# Substitutions in a minibinder against a Mut7-C domain protein

The target was a Mut7-C RNAse domain-containing protein from Candidatus Micrarchaeota, possibly a single domain of it, and the binder was a 94-residue minibinder.

Target sequence: MFVADAMLKKLARWLRLLGVEVLYPPSIDDDDIIEFTKKSNKILLTMDSELCRRARKQGRSVFLVPRKSTDEQLALLIKRFKLDVSDAPSRVLCPLCNGTLKEVGKKEVKGKVPAELLQKHDVFWKCSGCKKVFWEGSHWERINRKVERIKEMTR

Starting binder sequence: GSSSPYGLMPGGSPNSLEIYRLNEEFFEEAEDADLEEAIRLAKEKLRQVRAIPGYDPDALDLMADHFYDFLEDRGFTLEQLEDLEDFIREFLSQ

Structure prediction before any mutation:
């Protein structure tokens, strides 16, 4: 759906957590990211007004993301582009790479995760793309409330 | 407790447990901290993670996001969080 510039890494990760694919190319200059956007036929997200102007001049789909809270930015994008986030949190993309996260048990991650973490957590996730193993952070309840708040703001 | 893929920490490195502990310390210590102390704690924990030989850069990146998100969710404004945002941007660019 989107290509995000270097300044929008956190927003890209949040969009992935809401099930929205966001390409986040490694450090590239303005001309390269515009060309990448053209080849991928995606919408360029940027907070850089000059990049936005140049991309629009070349006929690319681009959106200038305002300097607002993460919640406000997400709500704006969901409404503006009619993003379907109704499956969150049951369908999420890896925050690091857009891969699919698969819930896995302790047995599948034994030897890859320190024993203390195996004792503290019953559920782990593994990314099909980057192969990283994940476990819940201590603030996951706040994040779930944030997701539900964003869904409510955009009904 | 119930788990979800939100707020996940990447693992699989030798230092994952130490990084996990630093993450937990932030949320425990910042829960009742005022803004100035919470920003100081966030910077301190992020510096401690990067000081770990062989630390996982993806873990550091996600911790910075989660620390900022925690403070934003407590209702602090963009203006109030500008110092932390600037620190994170410069810190992660190193």
């Amino acid at each position: 759906m989107f290509v995000a510039d270097a300044m929008l890494k956190k927003l890209a990760r949040w969009l992935r957590l809401l099930g929205v694919e966001v390409l986040y190319p490694p450090s590239i200059d303005d001309d390269d990211i515009i060309e990448f956007t053209k080849k991928s036929n995606k919408i360029l997200l940027t907070m850089d007004s000059e990049l936005c102007r140049r991309a629009r001049k070349q006929g690319r789909s681009v959106f200038l993301v305002p300097r607002k809270s993460t919640d406000e930015q997400l709500a704006l994008l969901i409404k503006r582009f009619k993003l379907d986030v109704s499956d969150a949190p049951s369908r999420v993309l890896c925050p690091l790479c857009n891969g699919t996260l698969k819930e896995v048990g302790k047995k599948e991650v034994k030897g890859k995760v320190p024993a203390e973490l195996l004792q503290k957590h019953d559920v782990f996730w593994k990314c099909s793309g980057c192969k990283k193993v994940f476990w819940e952070g201590s603030h996951w309840e706040r994040i779930n409330r944030k997701v539900e708040r964003i869904k409510e703001m955009t009904r | 407790g119930s788990s979800s893929p939100y707020g996940l920490m990447p693992g699989g490195s030798p230092n994952s447990l130490e990084i996990y502990r630093l993450n937990e310390e932030f949320f425990e210590e910042a829960e009742d901290a005022d803004l100035e102390e919470a920003i100081r704690l966030a910077k301190e924990k992020l510096r401690q993670v990067r000081a770990i030989p062989g630390y996982d850069p993806d873990a550091l990146d996600l911790m910075a996001d989660h620390f900022y998100d925690f403070l934003e969710d407590r209702g602090f404004t963009l203006e109030q969080l500008e110092d932390l945002e600037d620190f994170i941007r410069e810190f992660l660019s190193q």

The site on the target comprised an exposed strand (V133 to E136), a nonpolar patch (L17, P89, V92, V147) and several basic residues, including K10, R13, K132 and K146. All structures and outcomes below are model predictions, untested by experiment. Each design was made from, and compared with, the best design up to that point, called the baseline. Residues belong to the binder unless marked as the target's.

Design 1. G11Q ranked about level with the baseline, which was retained. G11, in the binder's strand, had formed a backbone hydrogen bond with target V133. Glutamine lost this bond but lay against target K112, V113 and W135, which may have compensated.

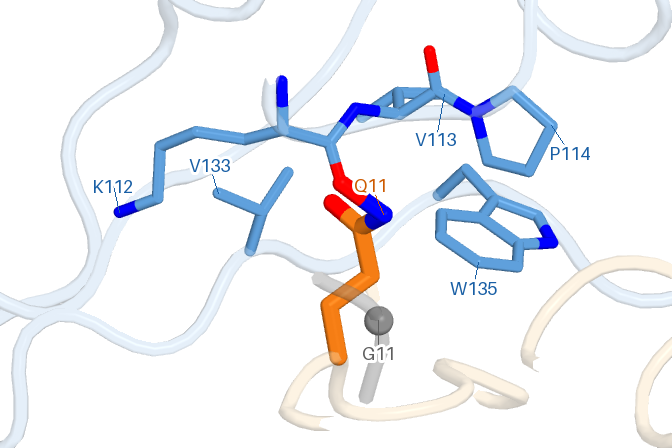
G11Q near target K112, V113, V133 and W135, with the old side chain in gray, the new one in orange and target residues in blue. Dashes in these pictures mark polar contacts in a single prediction; some don't hold up in repeat predictions, and the text doesn't count them.

Design 2. E24T, H66L and D69I together left the ranking essentially unchanged and were not kept. T24 retained one of two hydrogen bonds to target S138, and L66 touched target H139 without histidine's hydrogen bond. I69 replaced a salt bridge to target K10 and a hydrogen bond to target W14 with packing on both. Nonpolar contact possibly offset the polar losses.

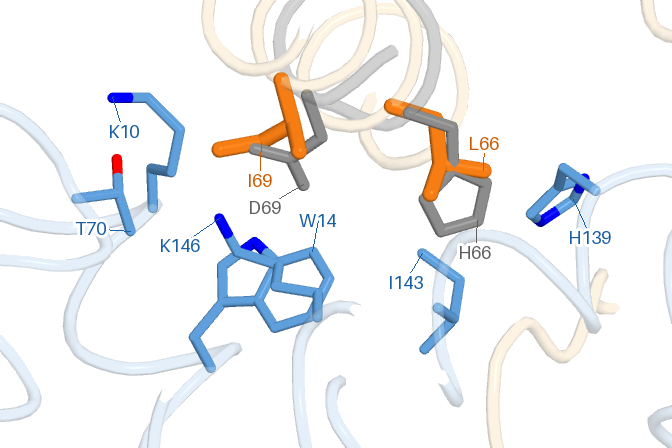
D69I and H66L near target K10, W14, H139 and K146.

Design 3. The combination of M9N, S16N and E72D ranked worse. N9 preserved backbone pairing with target W135 and added a hydrogen bond to target H139, but N16 largely lost contact with target P114. The shorter D72, in helix 3, kept its salt bridge to target K146 while losing hydrogen bonds to target T70. Either loss could have contributed.

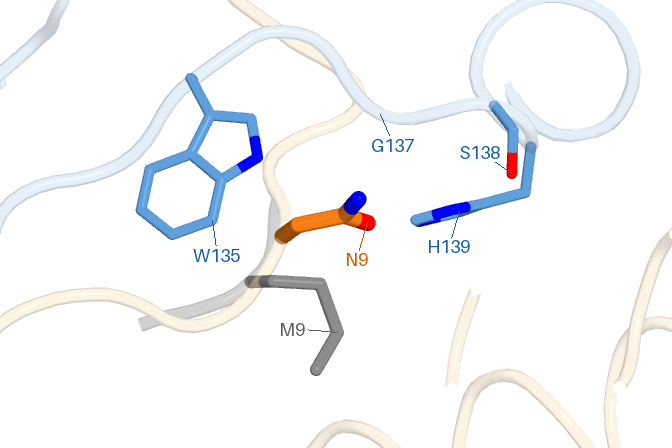
M9N beside target W135, G137 and H139.

Design 4. With S2Y, Y6R and D61Y, the binder was predicted to bind more weakly. Y2 gained contact with target P89 and S90, while Y61 gave up salt bridges to target K9 and R13. Y6, in the N-terminal loop, had covered the nonpolar patch, whereas arginine made only glancing contacts. A charged side chain probably suited that patch poorly, although the substitution was not isolated.

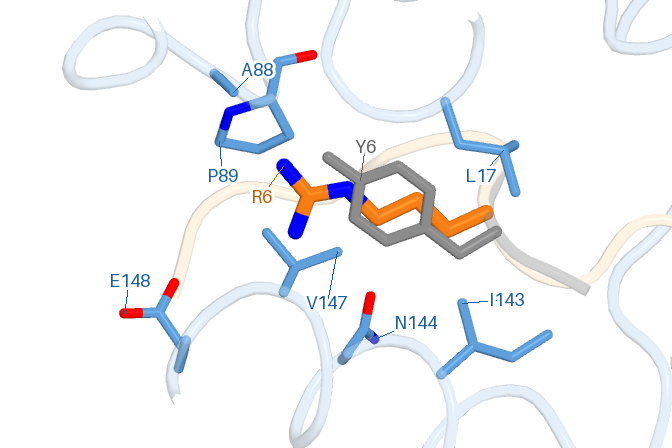
Y6R near target L17, P89, I143 and V147.

Design 5. S2P, M9F and L78V gave a design that was superior by the score and became the baseline. Direct contacts changed little: P2 remained peripheral, F9 paired with and packed against target W135 as methionine had, and V78 still touched target K68. Elsewhere, D69 switched its salt bridge from target K10 to target R142 and K146. The contacts did not identify a responsible substitution.

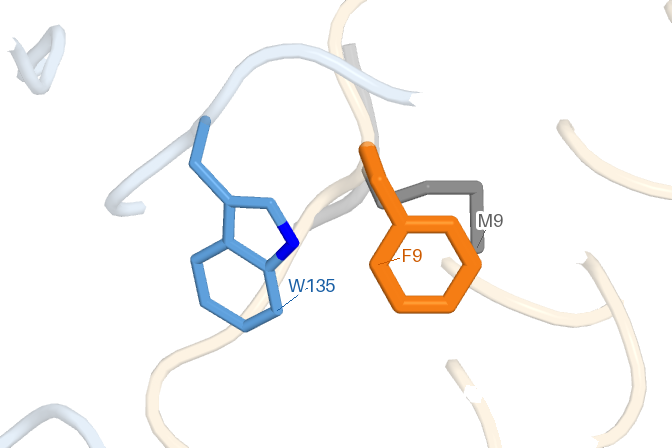
M9F beside target W135.

Design 6. P2T, E24D and D56K ranked below the new baseline. T2 hardly reached the target, and D24 kept only one hydrogen bond to target S138. The loop residue D56 had formed a salt bridge with target K132, whereas K56 had no stable contact. Losing this charge pair was a plausible cause.

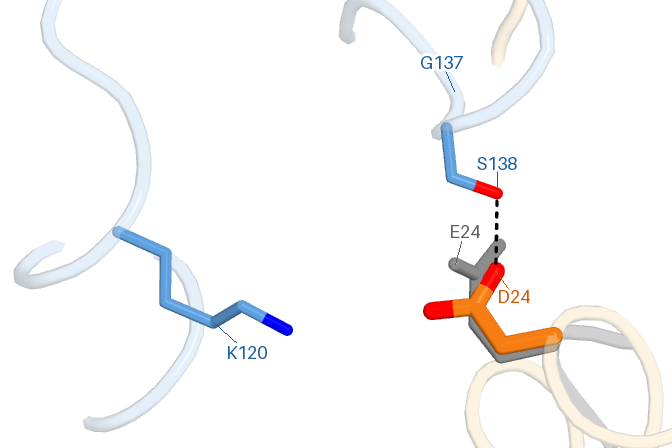
E24D near target K120, G137 and S138.

Design 7. D61S made no appreciable difference to the score and was not adopted. In helix 3, salt bridges to target K9 and R13 gave way to one hydrogen bond with target K9. These bridges appeared dispensable, perhaps because exposed charges are well solvated by water anyway.

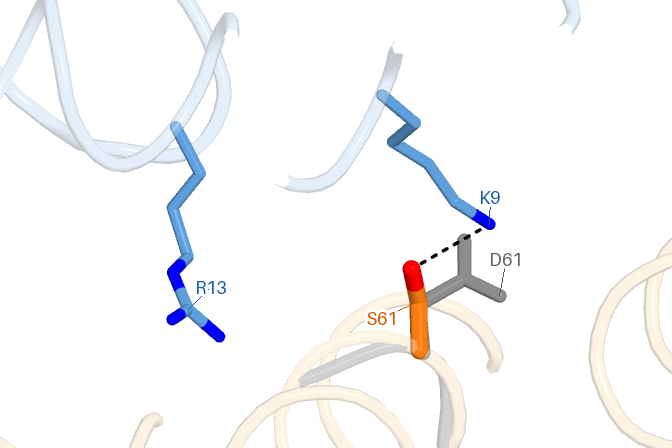
D61S beside target K9 and R13.

Design 8. Y20A with H66T scored on a par with the baseline, which stayed in place. Alanine removed most of the packing between helix 1 and target L117 and W135. T66 still touched target H139 but lost the hydrogen bond to it and the contact with target I143. The contacts did not explain why these losses were tolerated.

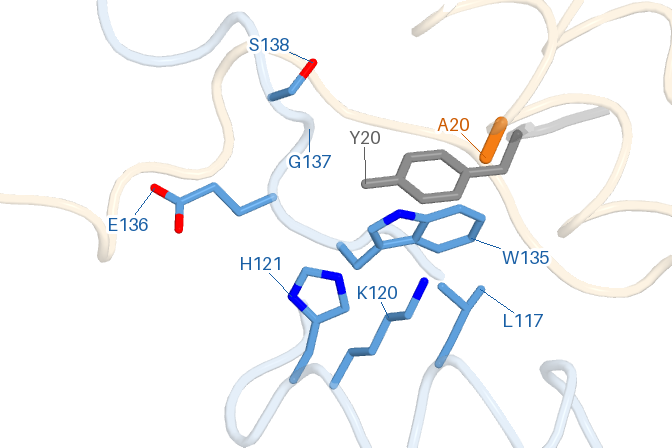
Y20A near target L117, H121 and W135.

Design 9. The design carrying S3I, S4N and D73S was inferior by the score. I3 added packing on target V92, L101 and W125, but N4 exchanged a hydrogen bond to target N144 for contact with target W140. S73 lost aspartate's salt bridges to target R142, K146 and R149. The polar losses may have outweighed the added packing.

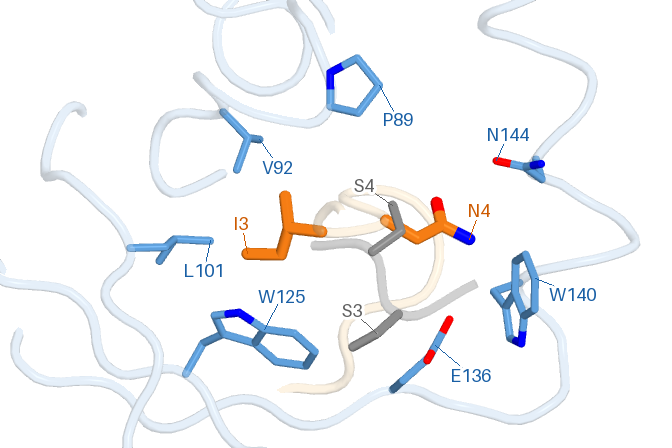
S4N and S3I near target V92, L101, W125, W140 and N144.

Design 10. F9L neither raised nor lowered the ranking appreciably, and F9 was kept. Leucine lost side-chain packing on target W135 but maintained the backbone hydrogen bond. The aromatic ring therefore seemed unnecessary for this strand pairing.

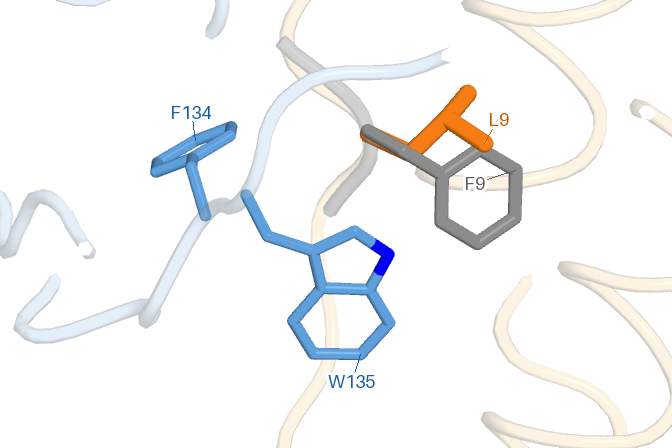
F9L beside target F134 and W135.

Design 11. G1I, S3I and D58N ranked far worse. Both isoleucines gained nonpolar contacts, I1 with target W125 and I3 with target V92 and L101. N58, in helix 3, still touched target L96 but lost the packing and salt bridge with target K132. The missing charge may have contributed, although a cost from the bulkier N-terminus could not be excluded.

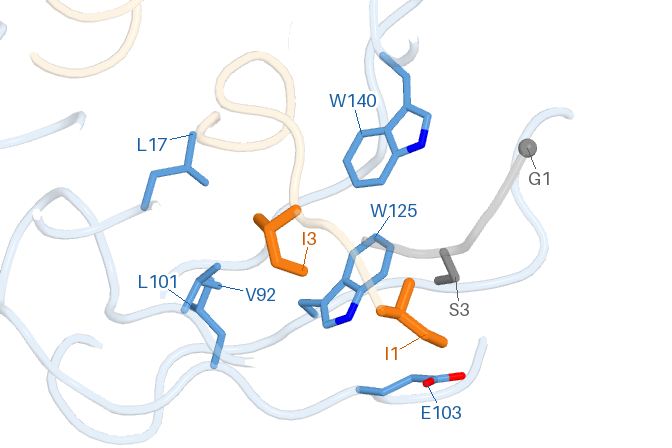
S3I and G1I near target V92, L101 and W125, with the old binder laid onto the new pose.

Design 12. D58L alone was predicted to weaken binding. Leucine packed against target L96 and K132, as aspartate had, but could not form the salt bridge. Together with design 11, this suggested that position 58 needed a negative charge and that packing could not replace it.

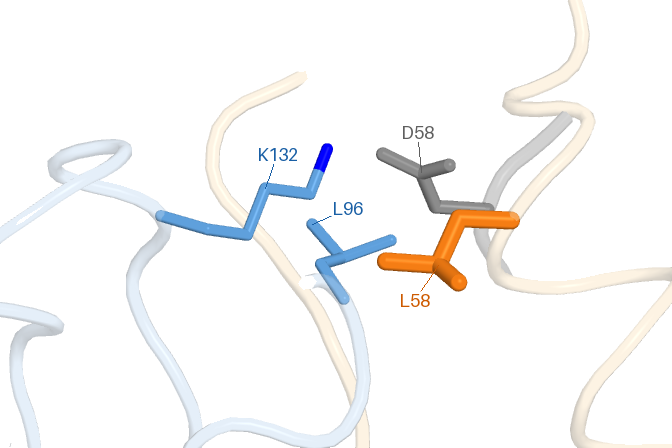
D58L beside target L96 and K132.

Design 13. H66R ranked better and was carried forward as the baseline. Histidine had hydrogen-bonded to target H139 and packed on target I143, whereas arginine only grazed target W14, L17 and I143. Nearby, D69 regained its bonds to target K10 and W14 and lost its bridge to target R142, while Y6 reached target A88. The benefit may have been indirect, since arginine's own contacts did not account for it.

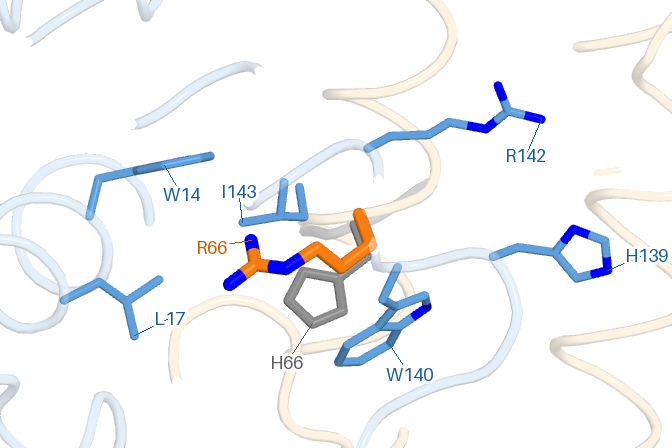
H66R near target W14, L17, H139 and I143.

Design 14. D56T combined with E72D was greatly inferior by the score. T56 lost the salt bridge to target K132. D72 lost glutamate's contacts with target S69, T70 and K146 and sat near the like-charged target D71. Both losses echoed designs 3 and 6, suggesting a need for charge at 56 and reach at 72, though neither was tested alone.

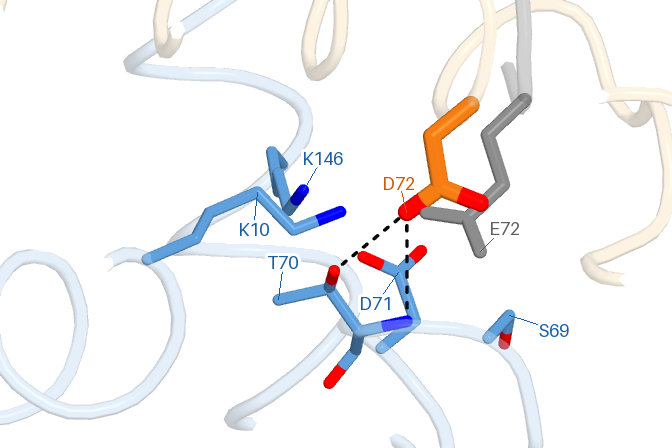
E72D near target S69, T70, D71 and K146.

Design 15. Y6F with L62I was predicted to bind more tightly and replaced the baseline. F6 stayed on the nonpolar patch, gaining target L18 while losing target V92 and I143. I62, in helix 3, kept contact with target L96 but not P95. Removing the tyrosine hydroxyl may have suited the nonpolar surroundings, but the two effects could not be separated.

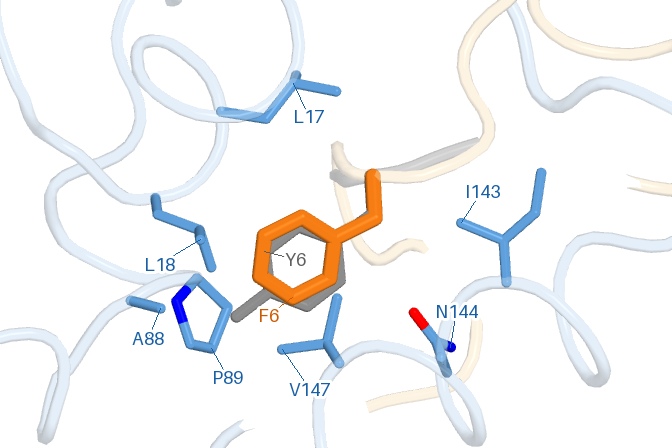
Y6F among target L17, L18, A88, P89 and V147.

Design 16. A large drop in ranking followed F27V and E85L. The smaller V27, in helix 1, still touched target H139, while L85, in helix 4, lost glutamate's salt bridge to target R67 and had no stable contact. The lost bridge, the reduced bulk at 27, or both may have been responsible.

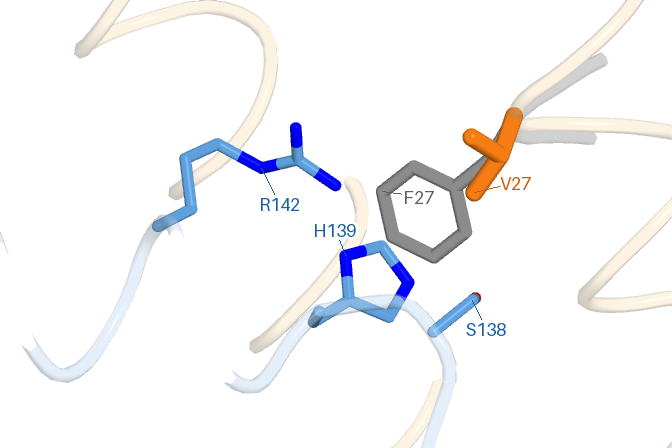
F27V near target S138, H139 and R142.

Design 17. L17Q, D58N and R66M together ranked worse. In helix 1, Q17 retained contact with target P114 but not E116 or L117, and R21 lost its salt bridge to target E116. N58 again gave up the bridge to target K132. M66 packed on target W14 and I143, apparently without making up for these losses.

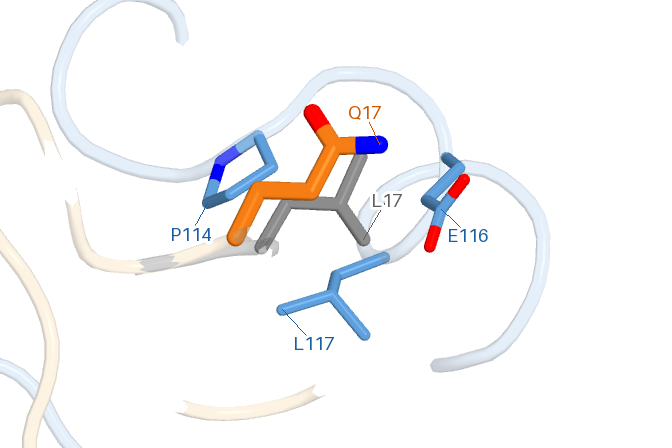
L17Q beside target P114, E116 and L117.

Design 15 was the best overall, carrying S2P, Y6F, M9F, L62I, H66R and L78V. It ranked far better than the starting binder, and its interface was predicted with confidence.

Final binder sequence: GPSSPFGLFPGGSPNSLEIYRLNEEFFEEAEDADLEEAIRLAKEKLRQVRAIPGYDPDALDIMADRFYDFLEDRGFTVEQLEDLEDFIREFLSQ

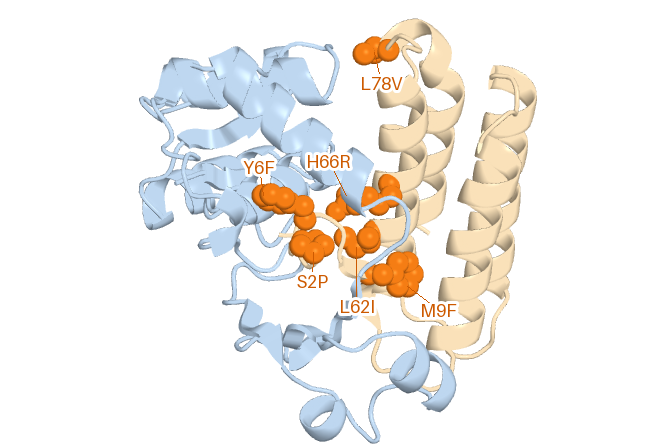
The final complex, with the target in pale blue, the binder in pale orange and side chains that differ from the start as orange spheres.

Overall, the predictions favored a binder that paired the backbone of residues 7 to 11 with target V133, W135 and G137 and placed a nonpolar ring at position 6 on the patch around target L17, P89 and V147. They also favored acids facing the target's basic residues, most clearly D58 against target K132. Evidence from combined substitutions supported keeping D56 against the same lysine, D73 against target R142, K146 and R149, E85 against target R67, and a long glutamate at 72 to reach target T70. It likewise supported hydrophobic L17 and F27 in helix 1. Arginine was preferred at 66 for unclear reasons, while positions 9, 11, 20 and 61 tolerated some change. The predictions argued against removing the charge at 58 and, less directly, against neutralizing the other acids just named, shortening E72, putting arginine at 6 or relying on extra N-terminal hydrophobic contacts to replace salt bridges.